Designing a minibinder against the thioredoxin domain of protein disulfide-isomerase A2

This site asks a binder to handle several kinds of chemistry in a small space. Its loops display a tryptophan, a tyrosine and prolines, right beside a cysteine, a histidine and backbone groups that cost energy to take out of water. Several glutamates and an arginine add charge to the mix. The target is a thioredoxin domain of protein disulfide-isomerase A2 from Pongo abelii, and the binder is a helical miniprotein of 67 residues. Every structure here, and every gain, loss or lack of change, is a computed estimate rather than a measurement.

Target sequence: RSPSEEPPEEEIPKEDGILVLSRHTLGLALREHPALLVEFYAPWCGHCQALAPEYSKAAAVLAAESSVVMLAKVDGPAQPELAEEFGVTEYPTLKFFRDGNRTHPEEYTGPREAEGIAEWLRRRVG

Starting binder: GEAEFREFLRRLLEALEKIPLSELERIVDAHRAFLMANPGASRRLEKIQINMERLLHRRRKEAAAAQ

In the starting model, binder L35 and M36 on helix 2 and E46, Q49 and I50 on helix 3 gather around target W44. Along helix 3, binder R43 meets target H47, binder E53 lies against target P77, and binder H57 and K61 reach target E84. Each variant is made from the best design so far, called the reference, and is judged against it.

The binder mutation E46A is predicted to be strongly deleterious. The helix 3 glutamate lies against target W44 and C45 and hydrogen bonds to the backbone of target G46, whereas alanine only grazes the tryptophan. A new hydrogen bond from binder K47 to the backbone of target T89 does not compensate. The likely cost is the loss of both a snug fit and an acceptor for a backbone NH.

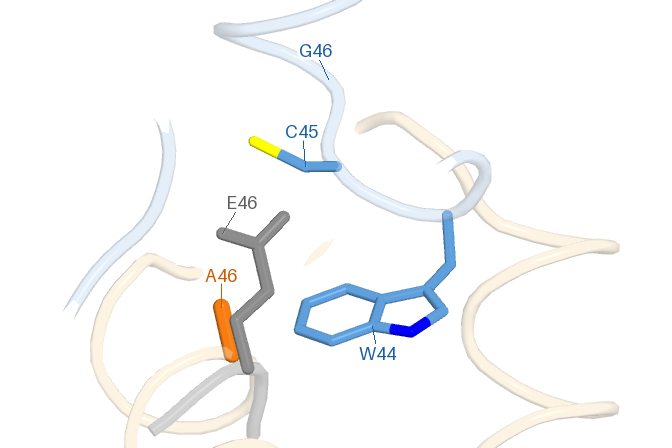
E46A beside target W44, C45 and G46, with the old side chain in gray, the new one in orange and target residues in blue. The close-ups each come from a single predicted structure, whose polar contacts are dashed; some don't hold up in repeat predictions, and the text doesn't count them.

N51R, also on helix 3, is predicted to be neutral. Neither the asparagine nor the longer, charged arginine keeps a steady contact with the target, so there is little to gain or lose. The starting design remains the reference.

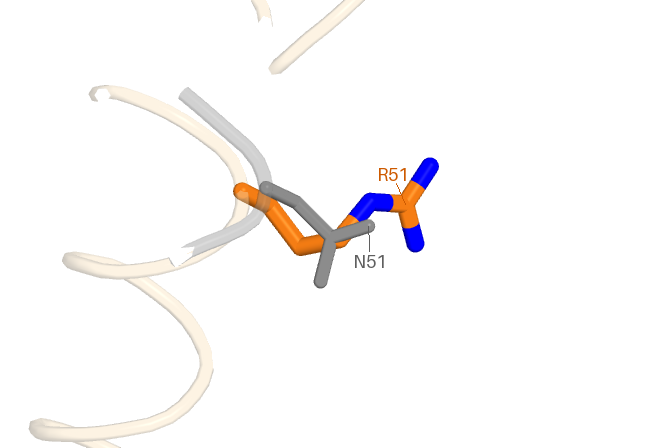
N51R on the binder, with no target residue near enough to draw.

With K47S, computed binding stays about where it was. This helix 3 lysine only brushes target T89, and serine makes no lasting contact. The lysine seems to contribute little in this design, and the mutation is not kept.

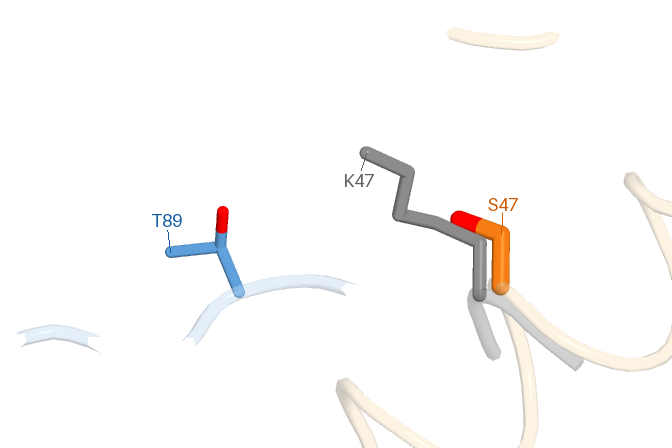
K47S next to target T89.

Computed binding goes down sharply with I50R. The isoleucine, in the middle of helix 3, rests against target W44, E90 and Y91, but the arginine variant cannot be placed reliably on the target. One might expect target E90 to welcome a positive charge. More plausibly, a long, charged side chain is hard to accommodate between two aromatic residues, though there is no trustworthy structure to confirm that.

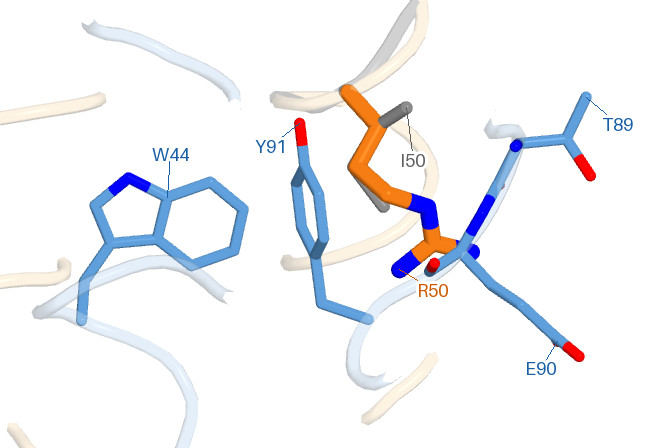
I50R laid onto the reference pose, with target W44, T89, E90 and Y91.

P39Y, in the binder loop between helices 2 and 3, is predicted to be tolerated, with no real gain. Proline scarcely reaches target Q49, while tyrosine lies against target W44 and Q49 and hydrogen bonds to the backbone of target P43. Binder E53 also gains packing and a hydrogen bond with target W44. The contacts do not explain why a richer interface fares no better, and the proline stays.

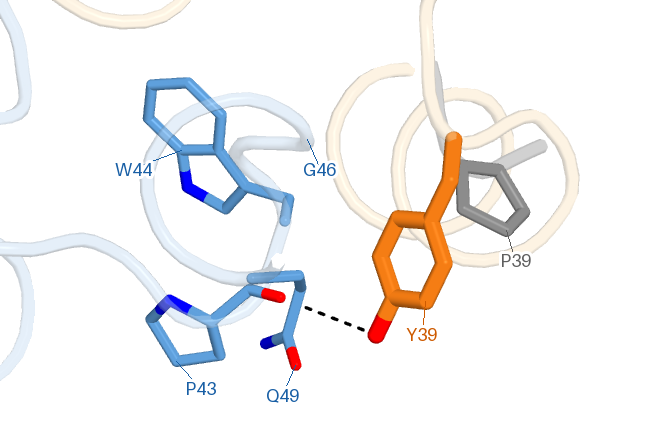
P39Y with target P43, W44, G46 and Q49.

R54Q is predicted to be beneficial and becomes the new reference. At this helix 3 position, both arginine and glutamine only skim target V88 and T89, so the contacts offer no clear reason. Perhaps a shorter, uncharged side chain is cheaper to hold near this loop than an arginine without a partner.

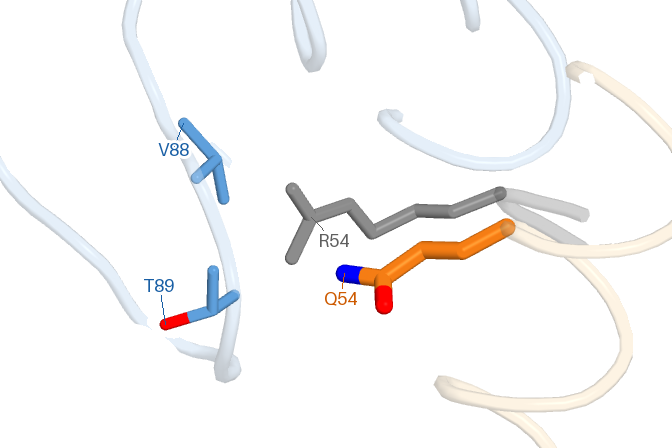
R54Q beside target V88 and T89.

On that background, L16G is predicted to be damaging. Neither residue at this helix 1 position has a steady contact with the target. Glycine removes a hydrophobic side chain and favors helices poorly, so the effect probably runs through the binder's own fold.

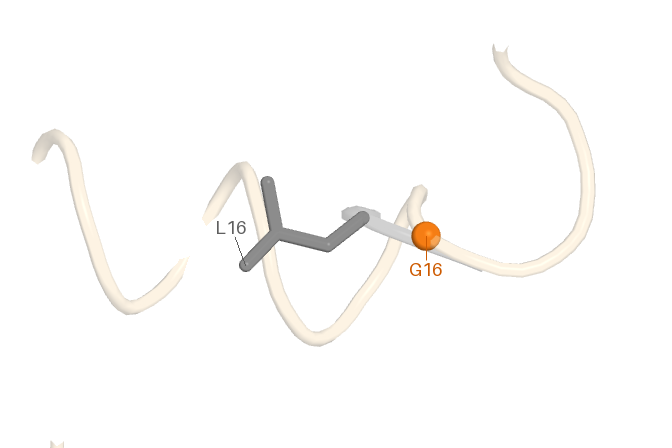
L16G on the binder, with no target residue in drawing range.

M36F lowers computed binding. The helix 2 methionine sits against target P43 and W44, and phenylalanine touches the same residues, so no lost partner accounts for the drop. A flexible methionine may follow the contours of those rings better than a rigid phenyl group can.

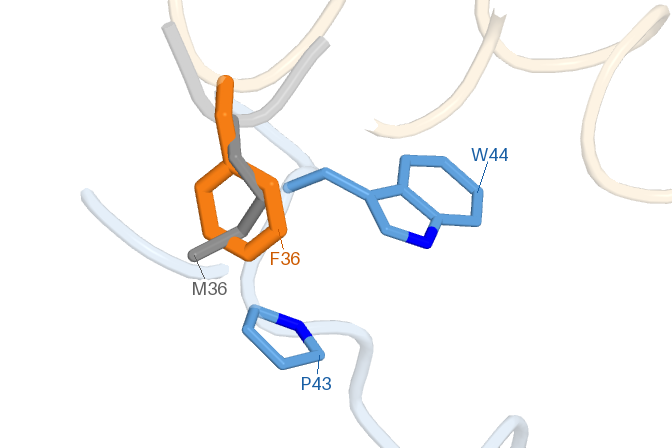
M36F against target P43 and W44.

The charge reversal E46K is predicted to be severely damaging. Glutamate fits against target W44 and C45 and bonds to the backbone of target G46, while lysine leaves the complex without a dependable arrangement. A lysine side chain cannot accept a hydrogen bond from a backbone NH. Together with E46A, this suggests that the position needs the carboxylate, and that length alone is no substitute.

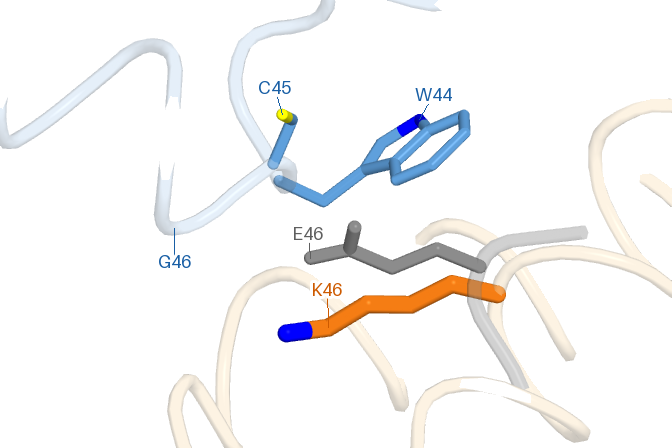
E46K with target W44, C45 and G46.

I50A is predicted to be neutral. In the current reference the isoleucine contacts target W44 and Y91, and alanine retains only the tyrosine. Meanwhile, binder E46 gains a hydrogen bond to target H47, and binder K47 forms a salt bridge with target E90. Polar gains appear to balance lost packing, so a small residue is acceptable where arginine is not. The reference keeps I50.

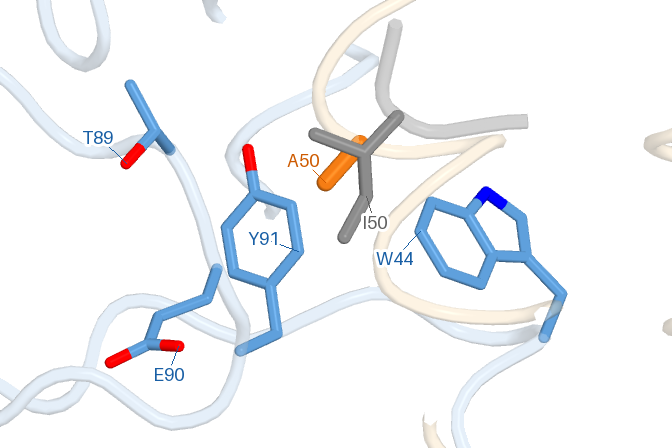
I50A among target W44, T89, E90 and Y91.

R32L, on helix 2, sends computed binding far down. The arginine makes only glancing contact with target W44, yet the leucine variant has no reliable docked position. So light a contact does not explain so large an effect. The arginine may help organize the binder near the tryptophan, but that is conjecture.

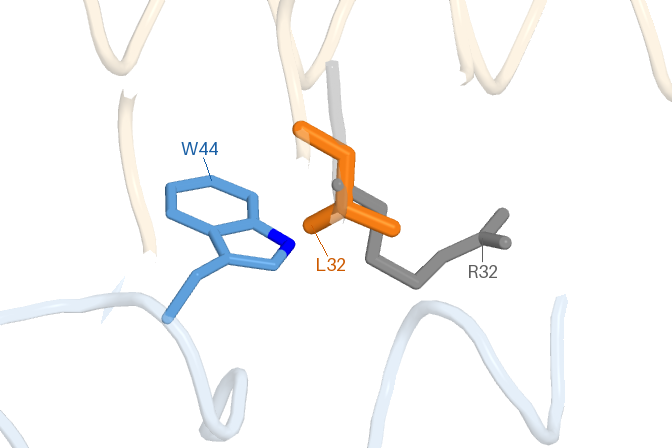
R32L near target W44.

K61N is predicted to be deleterious. Near the end of helix 3, the lysine lies against target E84 and forms a salt bridge with it. The shorter, neutral asparagine holds no contact, and binder H57 also stops packing against that glutamate. Binder E53 gains packing and a hydrogen bond with target W44, but the losses around the charge pair apparently matter more.

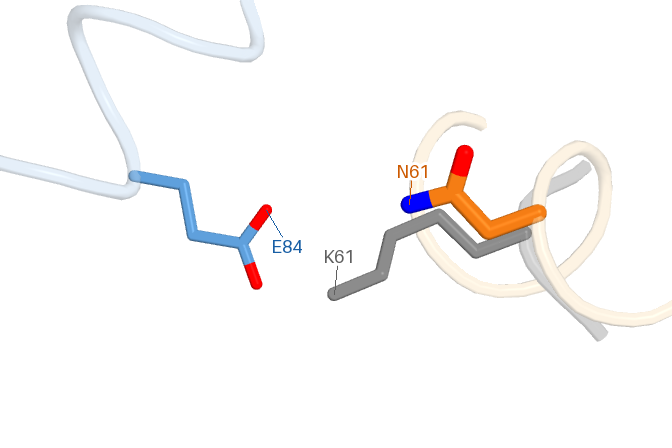
K61N opposite target E84.

Computed binding goes up with Q54I, which is carried forward. Where glutamine only skims target V88 and T89, isoleucine settles against T89, and binder I50 now contacts that threonine too. A branched hydrocarbon is a reasonable match for threonine's methyl group. The order of arginine, glutamine and isoleucine suggests that this position does better as it becomes less polar.

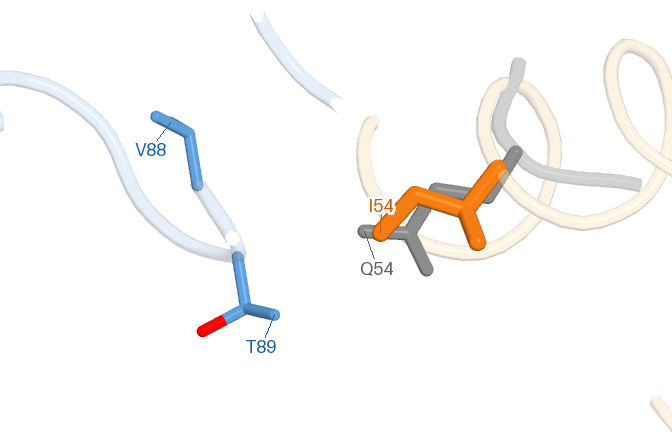
Q54I beside target V88 and T89.

N51R, now made in the reference carrying I54, is again predicted to be neutral. As before, neither side chain engages the target steadily. Changing the neighbor one helical turn away has evidently created no role for arginine, and N51 stays.

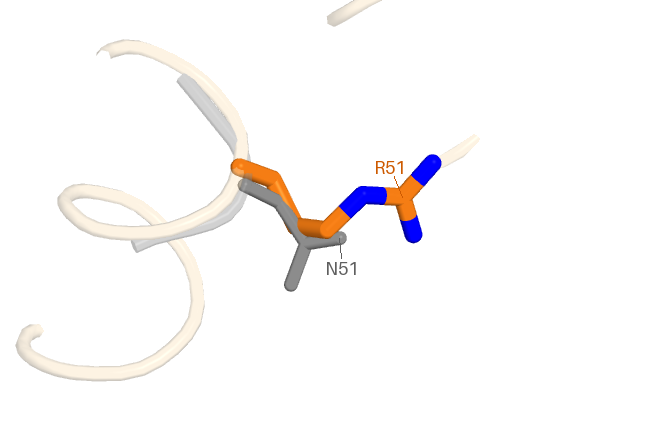
N51R, with no target residue close enough to appear.

M36F in this same reference is once more predicted to be damaging. Both residues still rest against target P43 and W44. The repeat supports the inference that the shape of the fit matters here, since the partners are the same and both side chains are hydrophobic.

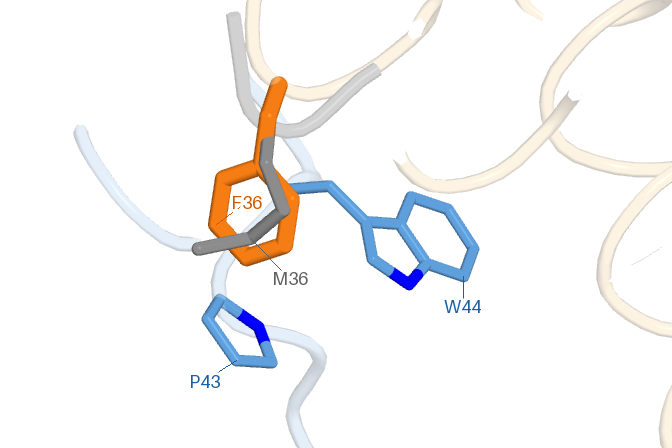
M36F alongside target P43 and W44.

I50A, made with I54 in place, is predicted to be advantageous and joins the reference. Binder I50 contacts target W44, T89, E90 and Y91, while alanine touches only Y91. In exchange, binder E46 packs against and hydrogen bonds to target H47, and binder K47 pairs with target E90. Binder H57 and K61 lose their packing against target E84.

The same mutation is neutral beside Q54, and the two backgrounds differ only at position 54. Similar polar contacts appear both times, so they cannot be the whole explanation. One reading is that binder I54 maintains packing on the target loop around T89, making the bulk at position 50 cheaper to give up.

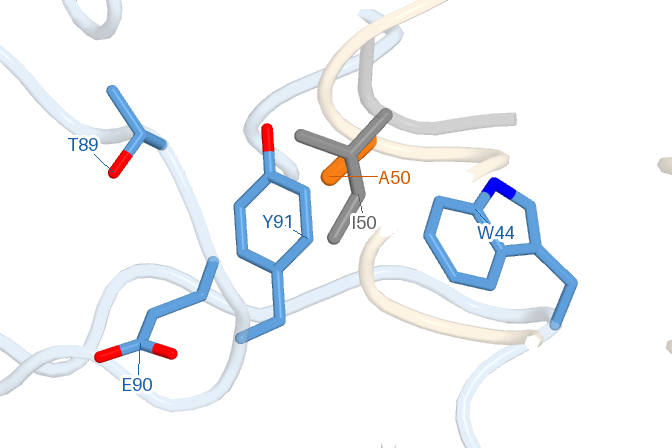
I50A with target W44, T89, E90 and Y91.

In the reference carrying A50 and I54, L16G is again predicted to be deleterious. The position still has no steady target contact, but binder E46 loses its packing and hydrogen bond with target H47, and binder R43 is no longer close to target R112. These distant changes fit the idea that helix 1 supports the geometry of the binding helices.

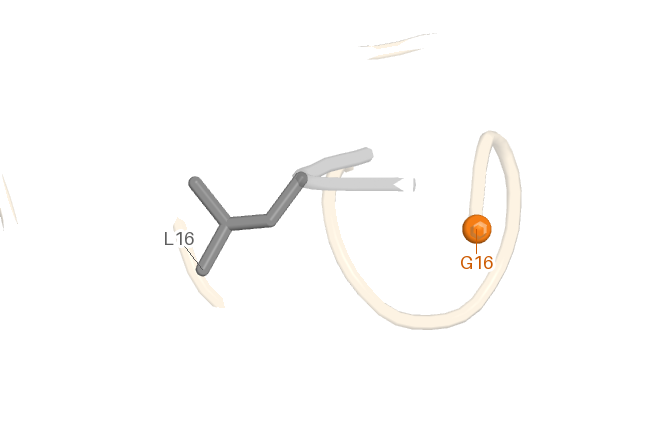
L16G with the old binder laid onto the new pose and no target residue near enough to draw.

R43T brings computed binding down. Early in helix 3, the arginine lies against target H47, though it also sits near the like charge of target R112. Threonine removes that potential repulsion but hardly reaches the histidine. Binder E46 loses its hold on target H47 and binder E53 loses its hydrogen bond to target W44, while binder H57 regains packing on target E84. The arginine's reach seems to be worth any electrostatic cost.

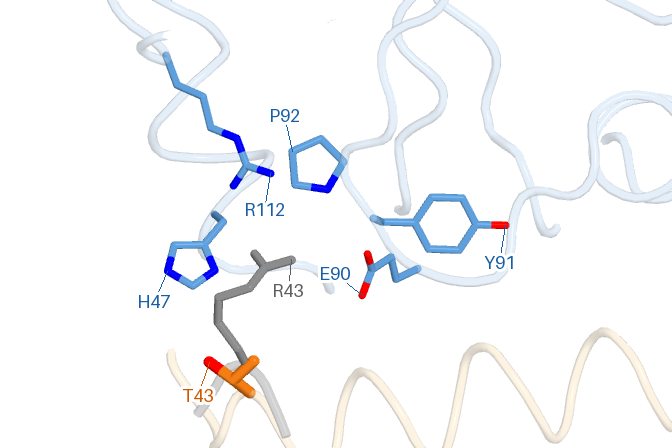
R43T with target H47, E90, Y91, P92 and R112.

R43E is also predicted to be deleterious. Locally it looks attractive, since glutamate keeps the packing on target H47, adds a hydrogen bond to it and ends the like-charge pairing with target R112. Binder H57 also packs on target E84 again. However, binder E46 loses its contacts with target H47, and binder R32 no longer rests on target W44. Both replacements at position 43 separate binder E46 from the histidine, which suggests that arginine helps preserve that arrangement.

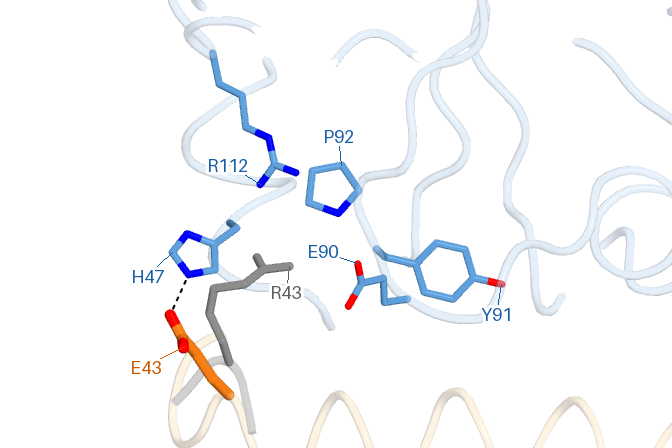
R43E with target H47, E90, Y91, P92 and R112.

The best design overall is I50A/R54I relative to the start, with position 54 reached by way of glutamine. Its predicted binding is far better than that of the starting design, and its interface is modelled with confidence.

Final binder: GEAEFREFLRRLLEALEKIPLSELERIVDAHRAFLMANPGASRRLEKIQANMEILLHRRRKEAAAAQ

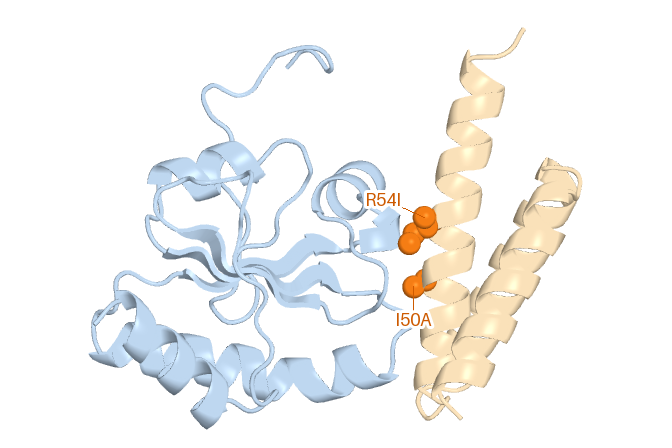
The whole final complex, with the target in pale blue, the binder in pale orange and the side chains that differ from the start as orange spheres.

The predictions favor a binder that surrounds target W44 and secures the polar groups beside it. Binder R32, L35, M36, E46, Q49 and E53 enclose the tryptophan, with methionine preferred over phenylalanine at 36 and arginine strongly preferred over leucine at 32. Binder position 46 calls for glutamate, which hydrogen bonds to the backbone of target G46 and to target H47. Arginine at binder position 43 does better than either alternative tried, despite the nearby positive charge.

Further along helix 3, the predictions favor a branched hydrophobic residue at binder position 54 against target T89 and, once that is present, a small one at 50 against target Y91. In that setting binder K47 pairs with target E90 and binder N51 bonds to the backbone of target T89, so the earlier tolerance of mutations at those two binder positions may no longer hold. At the far end, binder H57 and K61 supply a hydrogen bond and a salt bridge to target E84.

The changes to avoid, by these predictions, are removing or reversing the charge at binder position 46, putting arginine at 50, giving up the lysine at 61 and placing glycine at 16 in the supporting helix. Extra contacts alone do not ensure better computed binding, and a neutral mutation can be worth another try after a neighbor has changed.